# Substitutions in an antibody Fv against thioredoxin

The target was thioredoxin from Obtectomera: MRIEQGYHPSSNTMAIHIKDAEDLKNRLTEAGEKLVVIDFMATWCGPCKMIGPKLEEMAGEMADSIVVLKVDVDECEDIATEYNINSMPTFVFVKSNKKLEEFAGANVDKLRQTILKHK

The starting Fv, numbered sequentially along each chain: VH: EVQLQESGPSLVKPSQTLSLTCSVTGVSISDFDLNWIRKFPGNKFEYMGYIDDDGDIYYNPSLKSRISFTRDTSKNQFYLKLNSVTTEDTATYYCAITSADIWGAGTTVTVSS VL: DVVMTQSPVSLPVSLGDQASISCRSSQSLTDSKGKTYLHWFLQKPGQSPKLLIYKAYWHFSGVPDRFSGSGSGTDFTFKISRVEAEDLGVYFCFQILQLPLTFGGGTKLEIK

All structures and binding effects described here were predicted by computation, not measured.

Trial 1. Light-chain Y54L and W58F were made together. Y54 had rested against target W44 and C45, while W58 had reached across target W44, V73, I85, N86 and M88. The result was a large predicted loss, and the starting design remained the parent. The variant could not be placed reliably on the target. Shrinking both aromatics probably left too little surface against W44, although the cost cannot be divided between them.

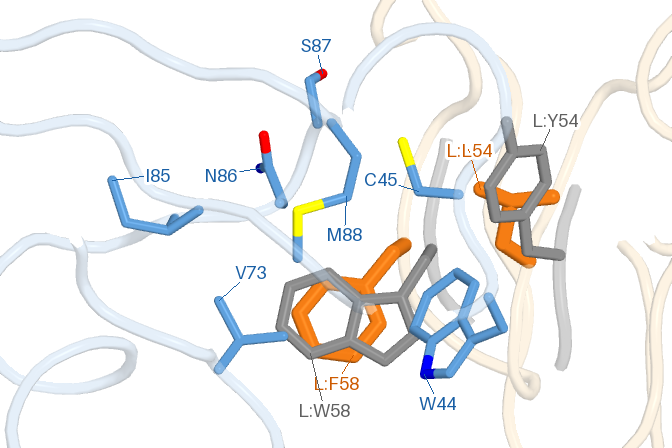
Light-chain W58F and Y54L near target W44, C45, V73 and I85 through M88, with old side chains gray, new ones orange and target residues blue. Throughout, dashed lines are the polar contacts of just the one model drawn; some don't hold up in repeat predictions, and the text doesn't count them.

Trial 2. Light-chain H59L was paired with light-chain L97Y. H59 had lain against target S87 and hydrogen-bonded through its backbone to N86 and S87; L97 had no lasting contact. Predicted affinity was essentially unchanged, and neither substitution was kept. L59 reproduced the histidine's contacts, and Y97 found no steady partner. Position 59 presumably tolerated the swap because its hydrogen bonds came from the main chain.

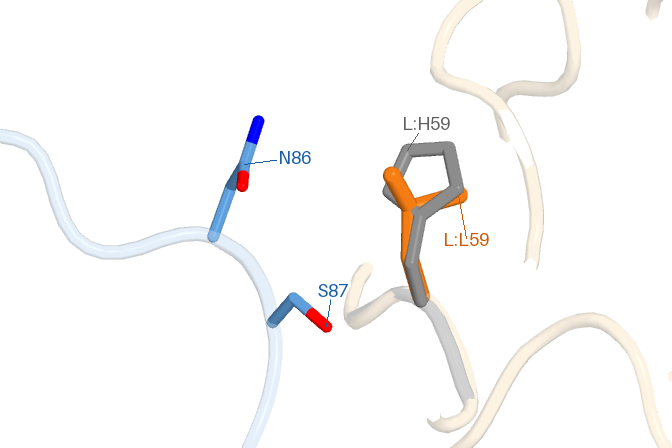
Light-chain H59L beside target N86 and S87, with the parent superimposed on the new pose.

Trial 3. Light-chain Y57F removed the hydroxyl from a CDR-L2 tyrosine that only grazed target N86. This made no appreciable difference to predicted affinity, so the parent stayed. F57 brushed N86 just as lightly, suggesting that the hydroxyl had contributed little.

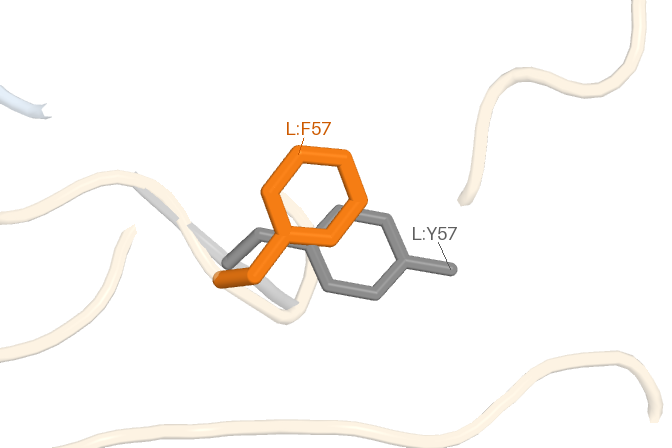
Light-chain Y57F, with the parent superimposed on the new pose and no target residue near enough to draw.

Trial 4. Heavy-chain V27L enlarged a residue touching target M50, while light-chain Y54T replaced the ring lying against target W44 and C45. Predicted affinity was far lower, and the pair was discarded. No dependable pose emerged. Losing the tyrosine was a plausible cause, since threonine is too short to cover the same surface, but V27L may also have contributed.

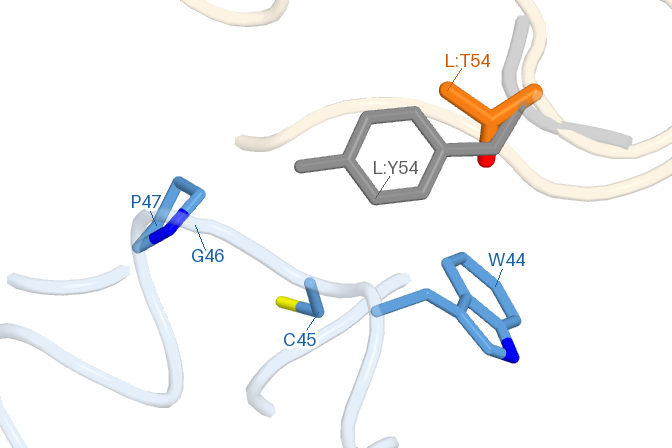
Light-chain Y54T near target W44, C45, G46 and P47, with the variant overlaid on the parent's pose.

Trial 5. Heavy-chain F32R changed a CDR-H1 phenylalanine that sat against target K49 and M50. On its own it produced a large predicted loss and was dropped. The modelled complex was too uncertain to show new contacts. The likely difficulty was that arginine both removed a nonpolar partner for the methionine and brought positive charge close to the lysine.

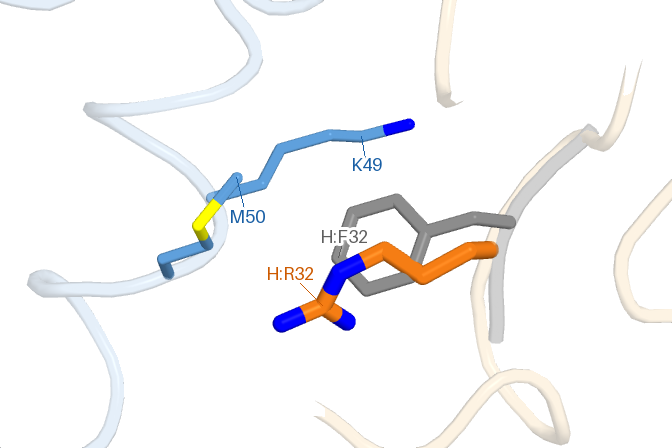
Heavy-chain F32R beside target K49 and M50.

Trial 6. Light-chain Y54K put lysine in place of the framework tyrosine contacting target W44 and C45. Predicted affinity fell steeply, leaving the parent as it was. No convincing binding mode was found, and here the effect belonged to position 54 alone. A flexible, charged side chain was apparently a poor replacement for a flat ring against tryptophan and cysteine.

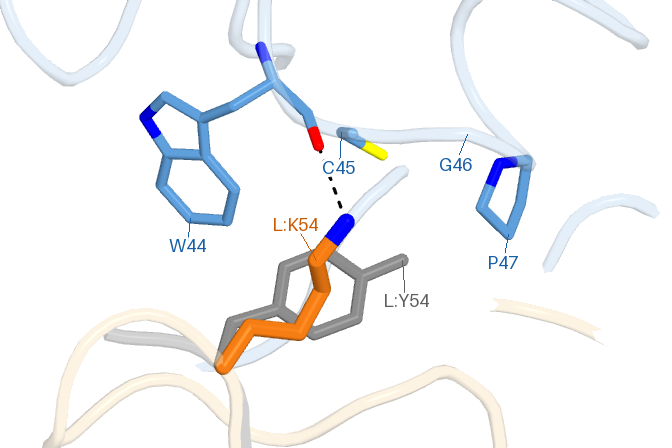
Light-chain Y54K near target W44, C45, G46 and P47.

Trial 7. Heavy-chain D53E and light-chain L97K altered residues that had no consistent contact with the target. Together they gave a predicted gain and became the new parent. E53 formed a salt bridge with target K49, and the backbone of heavy-chain D31 gained a hydrogen bond to the same lysine, while light-chain H59 lost its bond to target S87. Glutamate's extra methylene probably brought the carboxylate within reach. K97 made no steady contact, which points toward D53E, though neither substitution was tested alone.

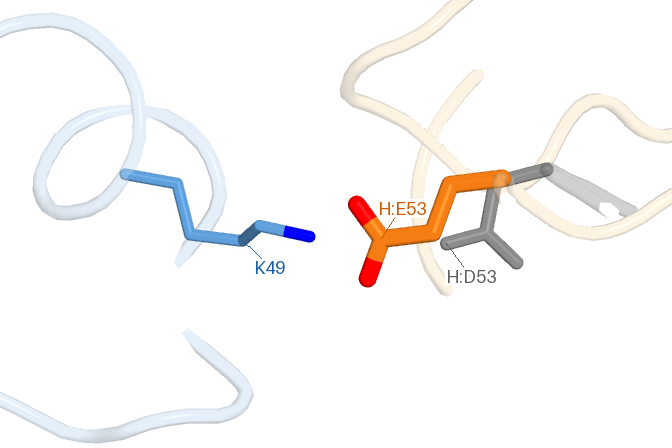
Heavy-chain D53E beside target K49.

Trial 8. Heavy-chain T98G removed a CDR-H3 side chain that touched target G46. Predicted affinity was lower, and threonine was retained. G98 no longer engaged the target. Light-chain H59 recovered its hydrogen bond to target S87 and light-chain L99 met target M1, but these evidently did not compensate. Glycine may have left a gap against G46 and loosened the loop.

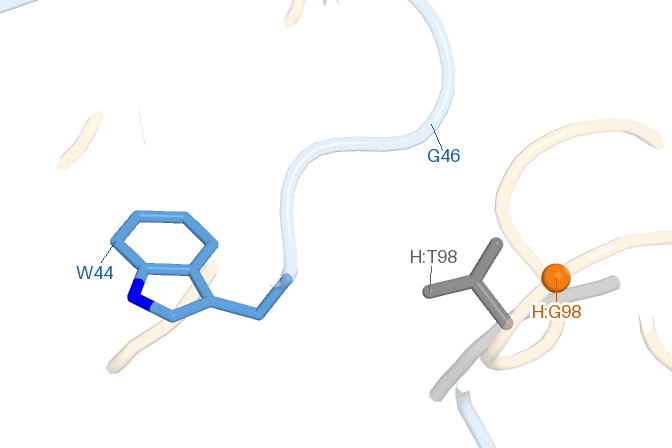
Heavy-chain T98G near target W44 and G46.

Trial 9. Light-chain Y57R replaced a tyrosine that, in this parent, had no persistent target contact. A large predicted gain followed, and the variant became the parent. R57 formed a salt bridge with target E77, while light-chain W58 lost contact with target I85. Arginine's length and charge apparently let it use an acidic neighbor that neither tyrosine nor phenylalanine had engaged.

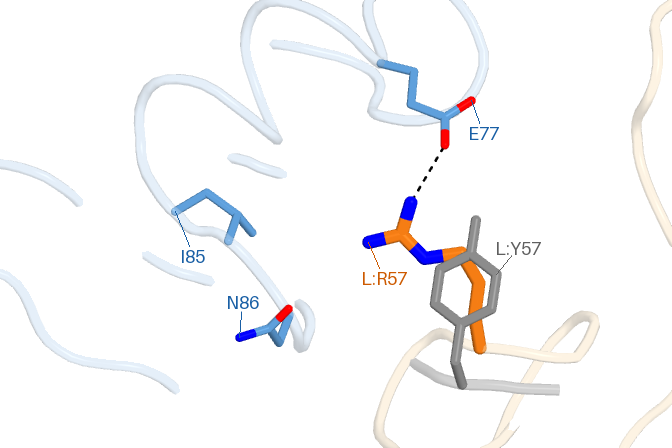
Light-chain Y57R with target E77, I85 and N86.

Trial 10. Light-chain S61A was combined with light-chain L101Y. In the parent, S61 only skimmed target M88 and G105, and L101 lay against target M1. Predicted affinity was higher, so both were carried forward. A61 settled against target A104 and made a main-chain hydrogen bond with M88, while Y101 kept the M1 contact. Light-chain H59 also gained a main-chain bond with target M88, and heavy-chain S99 now touched target W44 and hydrogen-bonded to its backbone. The small, nonpolar alanine may have let CDR-L2 sit closer, but its share could not be separated from that of Y101.

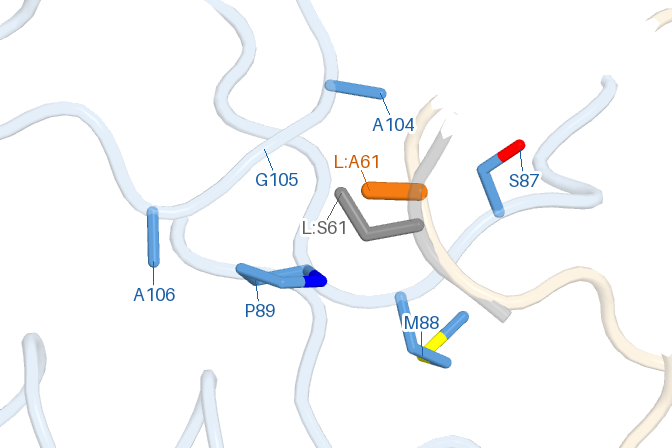
Light-chain S61A among target S87, M88, P89, A104, G105 and A106.

Trial 11. Light-chain R57Y and A61S restored the starting residues at both positions. R57 had paired with target E77, and A61 had contacted target A104 and the M88 backbone. The predicted loss was large, and the parent stood. Y57 had no stable contact, S61 merely brushed target M88, G105 and A106, and light-chain W58 came away from target A80. This supported the value of the salt bridge seen in trial 9, without establishing how much alanine added.

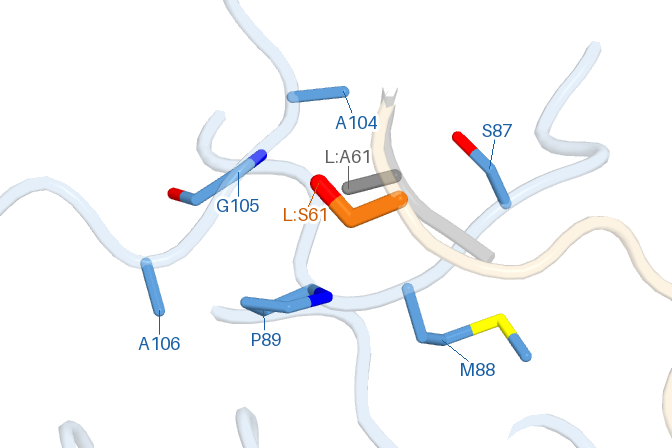
Light-chain A61S among target S87, M88, P89, A104, G105 and A106.

Trial 12. Heavy-chain S99P and light-chain Y54S both changed neighbors of target W44. S99 had touched it and bonded to its backbone, while Y54 had covered it together with C45. Predicted affinity dropped sharply, and neither was kept. The pose shifted, with P99 disengaged and S54 reaching W44 but not C45. Heavy-chain T98 and I102 lost contact with target W44 and P47, respectively. Light-chain K35 traded its hydrogen bond to target D74 for a salt bridge, and light-chain W58 regained target I85. The poorer fit around W44 probably outweighed those additions.

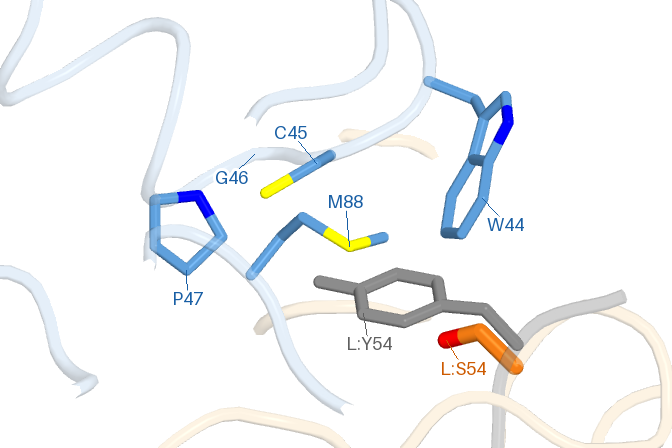
Light-chain Y54S near target W44, C45, G46, P47 and M88.

Trial 13. Heavy-chain S99I changed only the serine that lay against target W44 and hydrogen-bonded to its backbone. It brought a predicted loss and was set aside. I99 made no steady contact, heavy-chain T98 and I102 again left target W44 and P47, and light-chain A61 lost its bond to target M88. Isoleucine has no hydroxyl, and its branched bulk may have disturbed the seating of neighboring residues.

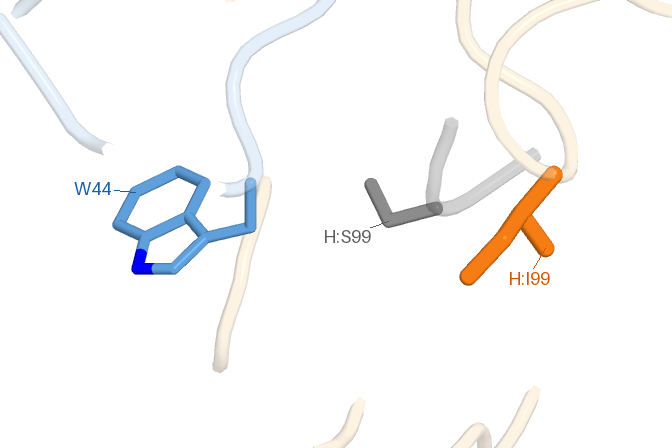
Heavy-chain S99I beside target W44.

Trial 14. Heavy-chain E53Y replaced the salt-bridge partner of target K49, and light-chain F60L replaced a ring resting on target P47. Predicted affinity was lower than the parent's, so both were rejected. Y53 made only glancing contact with target Q5, whereas L60 still met P47. The missing salt bridge was the more evident explanation, although leucine might also fit proline less well than an aromatic ring does.

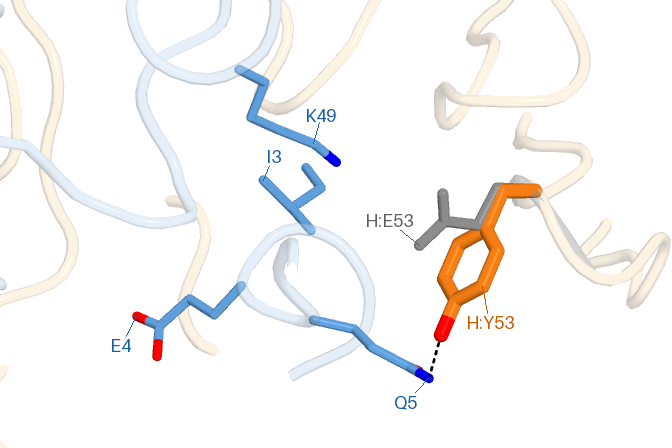
Heavy-chain E53Y with target I3, E4, Q5 and K49.

Trial 15. Heavy-chain F32K was made alongside light-chain F60L. These phenylalanines had contacted target K49 and M50, and target P47, respectively. The pair gave a large predicted loss and was not retained. L60 again stayed on P47, but K32 found no steady partner, and heavy-chain T98 and I102 parted from target W44 and P47. Given the result with arginine in trial 5, a positive charge replacing the ring beside K49 was the main suspect.

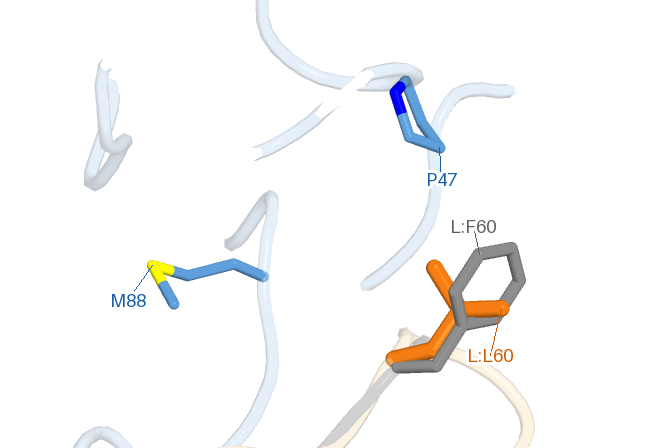
Light-chain F60L near target P47 and M88.

Trial 16. Heavy-chain N35Y enlarged a residue that grazed target M1, and light-chain Y54H put a smaller ring where tyrosine met target W44 and C45. Predicted affinity was much lower, and the parent was kept. In a shifted pose, Y35 had no lasting contact and H54 held only W44. Heavy-chain T98 and S99 both lost their hold on W44, although light-chain K35 gained a salt bridge with target D74. Histidine was probably too small or polar to stand in for tyrosine, but the added bulk at heavy-chain 35 could also have mattered.

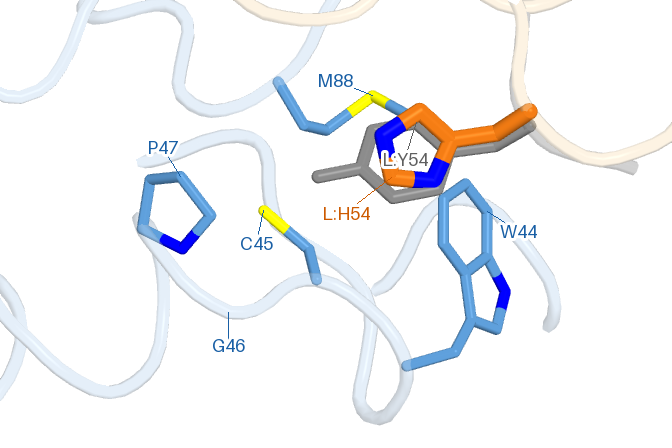
Light-chain Y54H near target W44, C45, G46, P47 and M88.

Trial 17. Heavy-chain F32G accompanied light-chain K35R. F32 had lain against target K49 and M50; K35 had touched target D74, hydrogen-bonded to its backbone and paired with E77. The outcome was a predicted loss, and the variant was dropped. G32 lost the ring's contacts, while R35 kept the D74 interactions but moved its salt bridge to target E75. Contacts appeared elsewhere with target I3, E4 and G46, but light-chain H59 and A61 lost their bonds to target M88, and light-chain W58 left target A80. The loss was milder than with arginine or lysine at heavy-chain 32, perhaps because glycine added no charge, though the variants differed at other positions too.

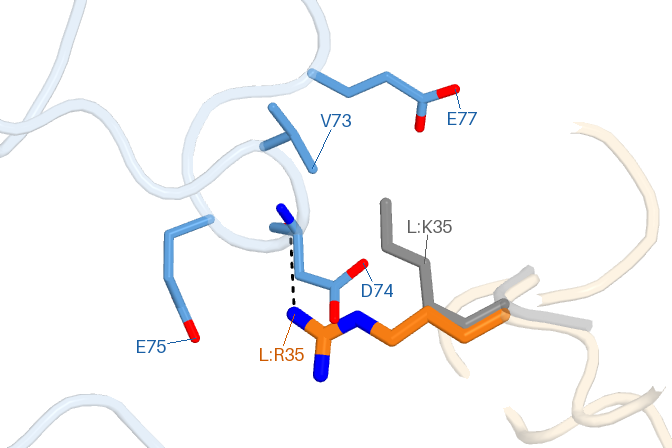
Light-chain K35R beside target V73, D74, E75 and E77.

The best design came from trial 10 and had far higher predicted affinity than the start, with a confidently modelled interface. It carried heavy-chain D53E and light-chain Y57R, S61A, L97K and L101Y.

Its sequence was: VH: EVQLQESGPSLVKPSQTLSLTCSVTGVSISDFDLNWIRKFPGNKFEYMGYIDEDGDIYYNPSLKSRISFTRDTSKNQFYLKLNSVTTEDTATYYCAITSADIWGAGTTVTVSS VL: DVVMTQSPVSLPVSLGDQASISCRSSQSLTDSKGKTYLHWFLQKPGQSPKLLIYKARWHFAGVPDRFSGSGSGTDFTFKISRVEAEDLGVYFCFQIKQLPYTFGGGTKLEIK

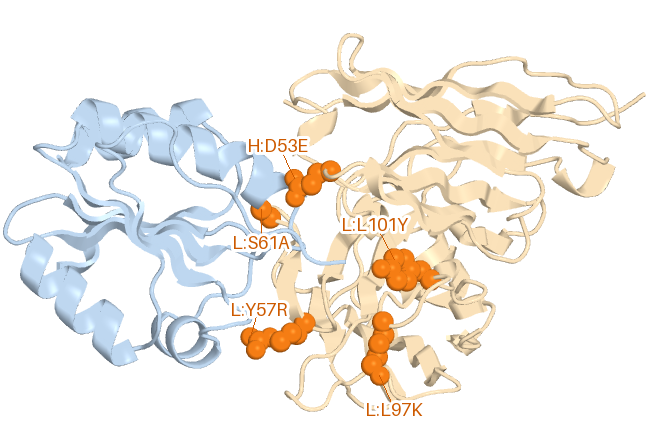
The final complex, with thioredoxin pale blue, the Fv pale orange and side chains that differ from the start shown as orange spheres.

Against this target, the predictions favored large aromatics around W44, supplied by light-chain Y54 and W58, with small hydroxyl-bearing residues at heavy-chain 98 and 99 alongside. Every variant lacking Y54 showed a large predicted loss, whereas W58 was never changed alone. Target K49 and M50 were best matched by phenylalanine at heavy-chain 32 and an acid with glutamate's reach at heavy-chain 53. Target E77 favored arginine at light-chain 57, the clearest single predicted gain, with light-chain K35 and K55 serving the same acidic patch around D74. Along target N86 to M88, the preferred arrangement was main-chain pairing, with alanine at light-chain 61 and apparently some latitude at 59. The predictions argued against shrinking light-chain 54, placing positive charge at heavy-chain 32, stripping the side chain from heavy-chain 98, or replacing heavy-chain S99 with a bulkier nonpolar residue.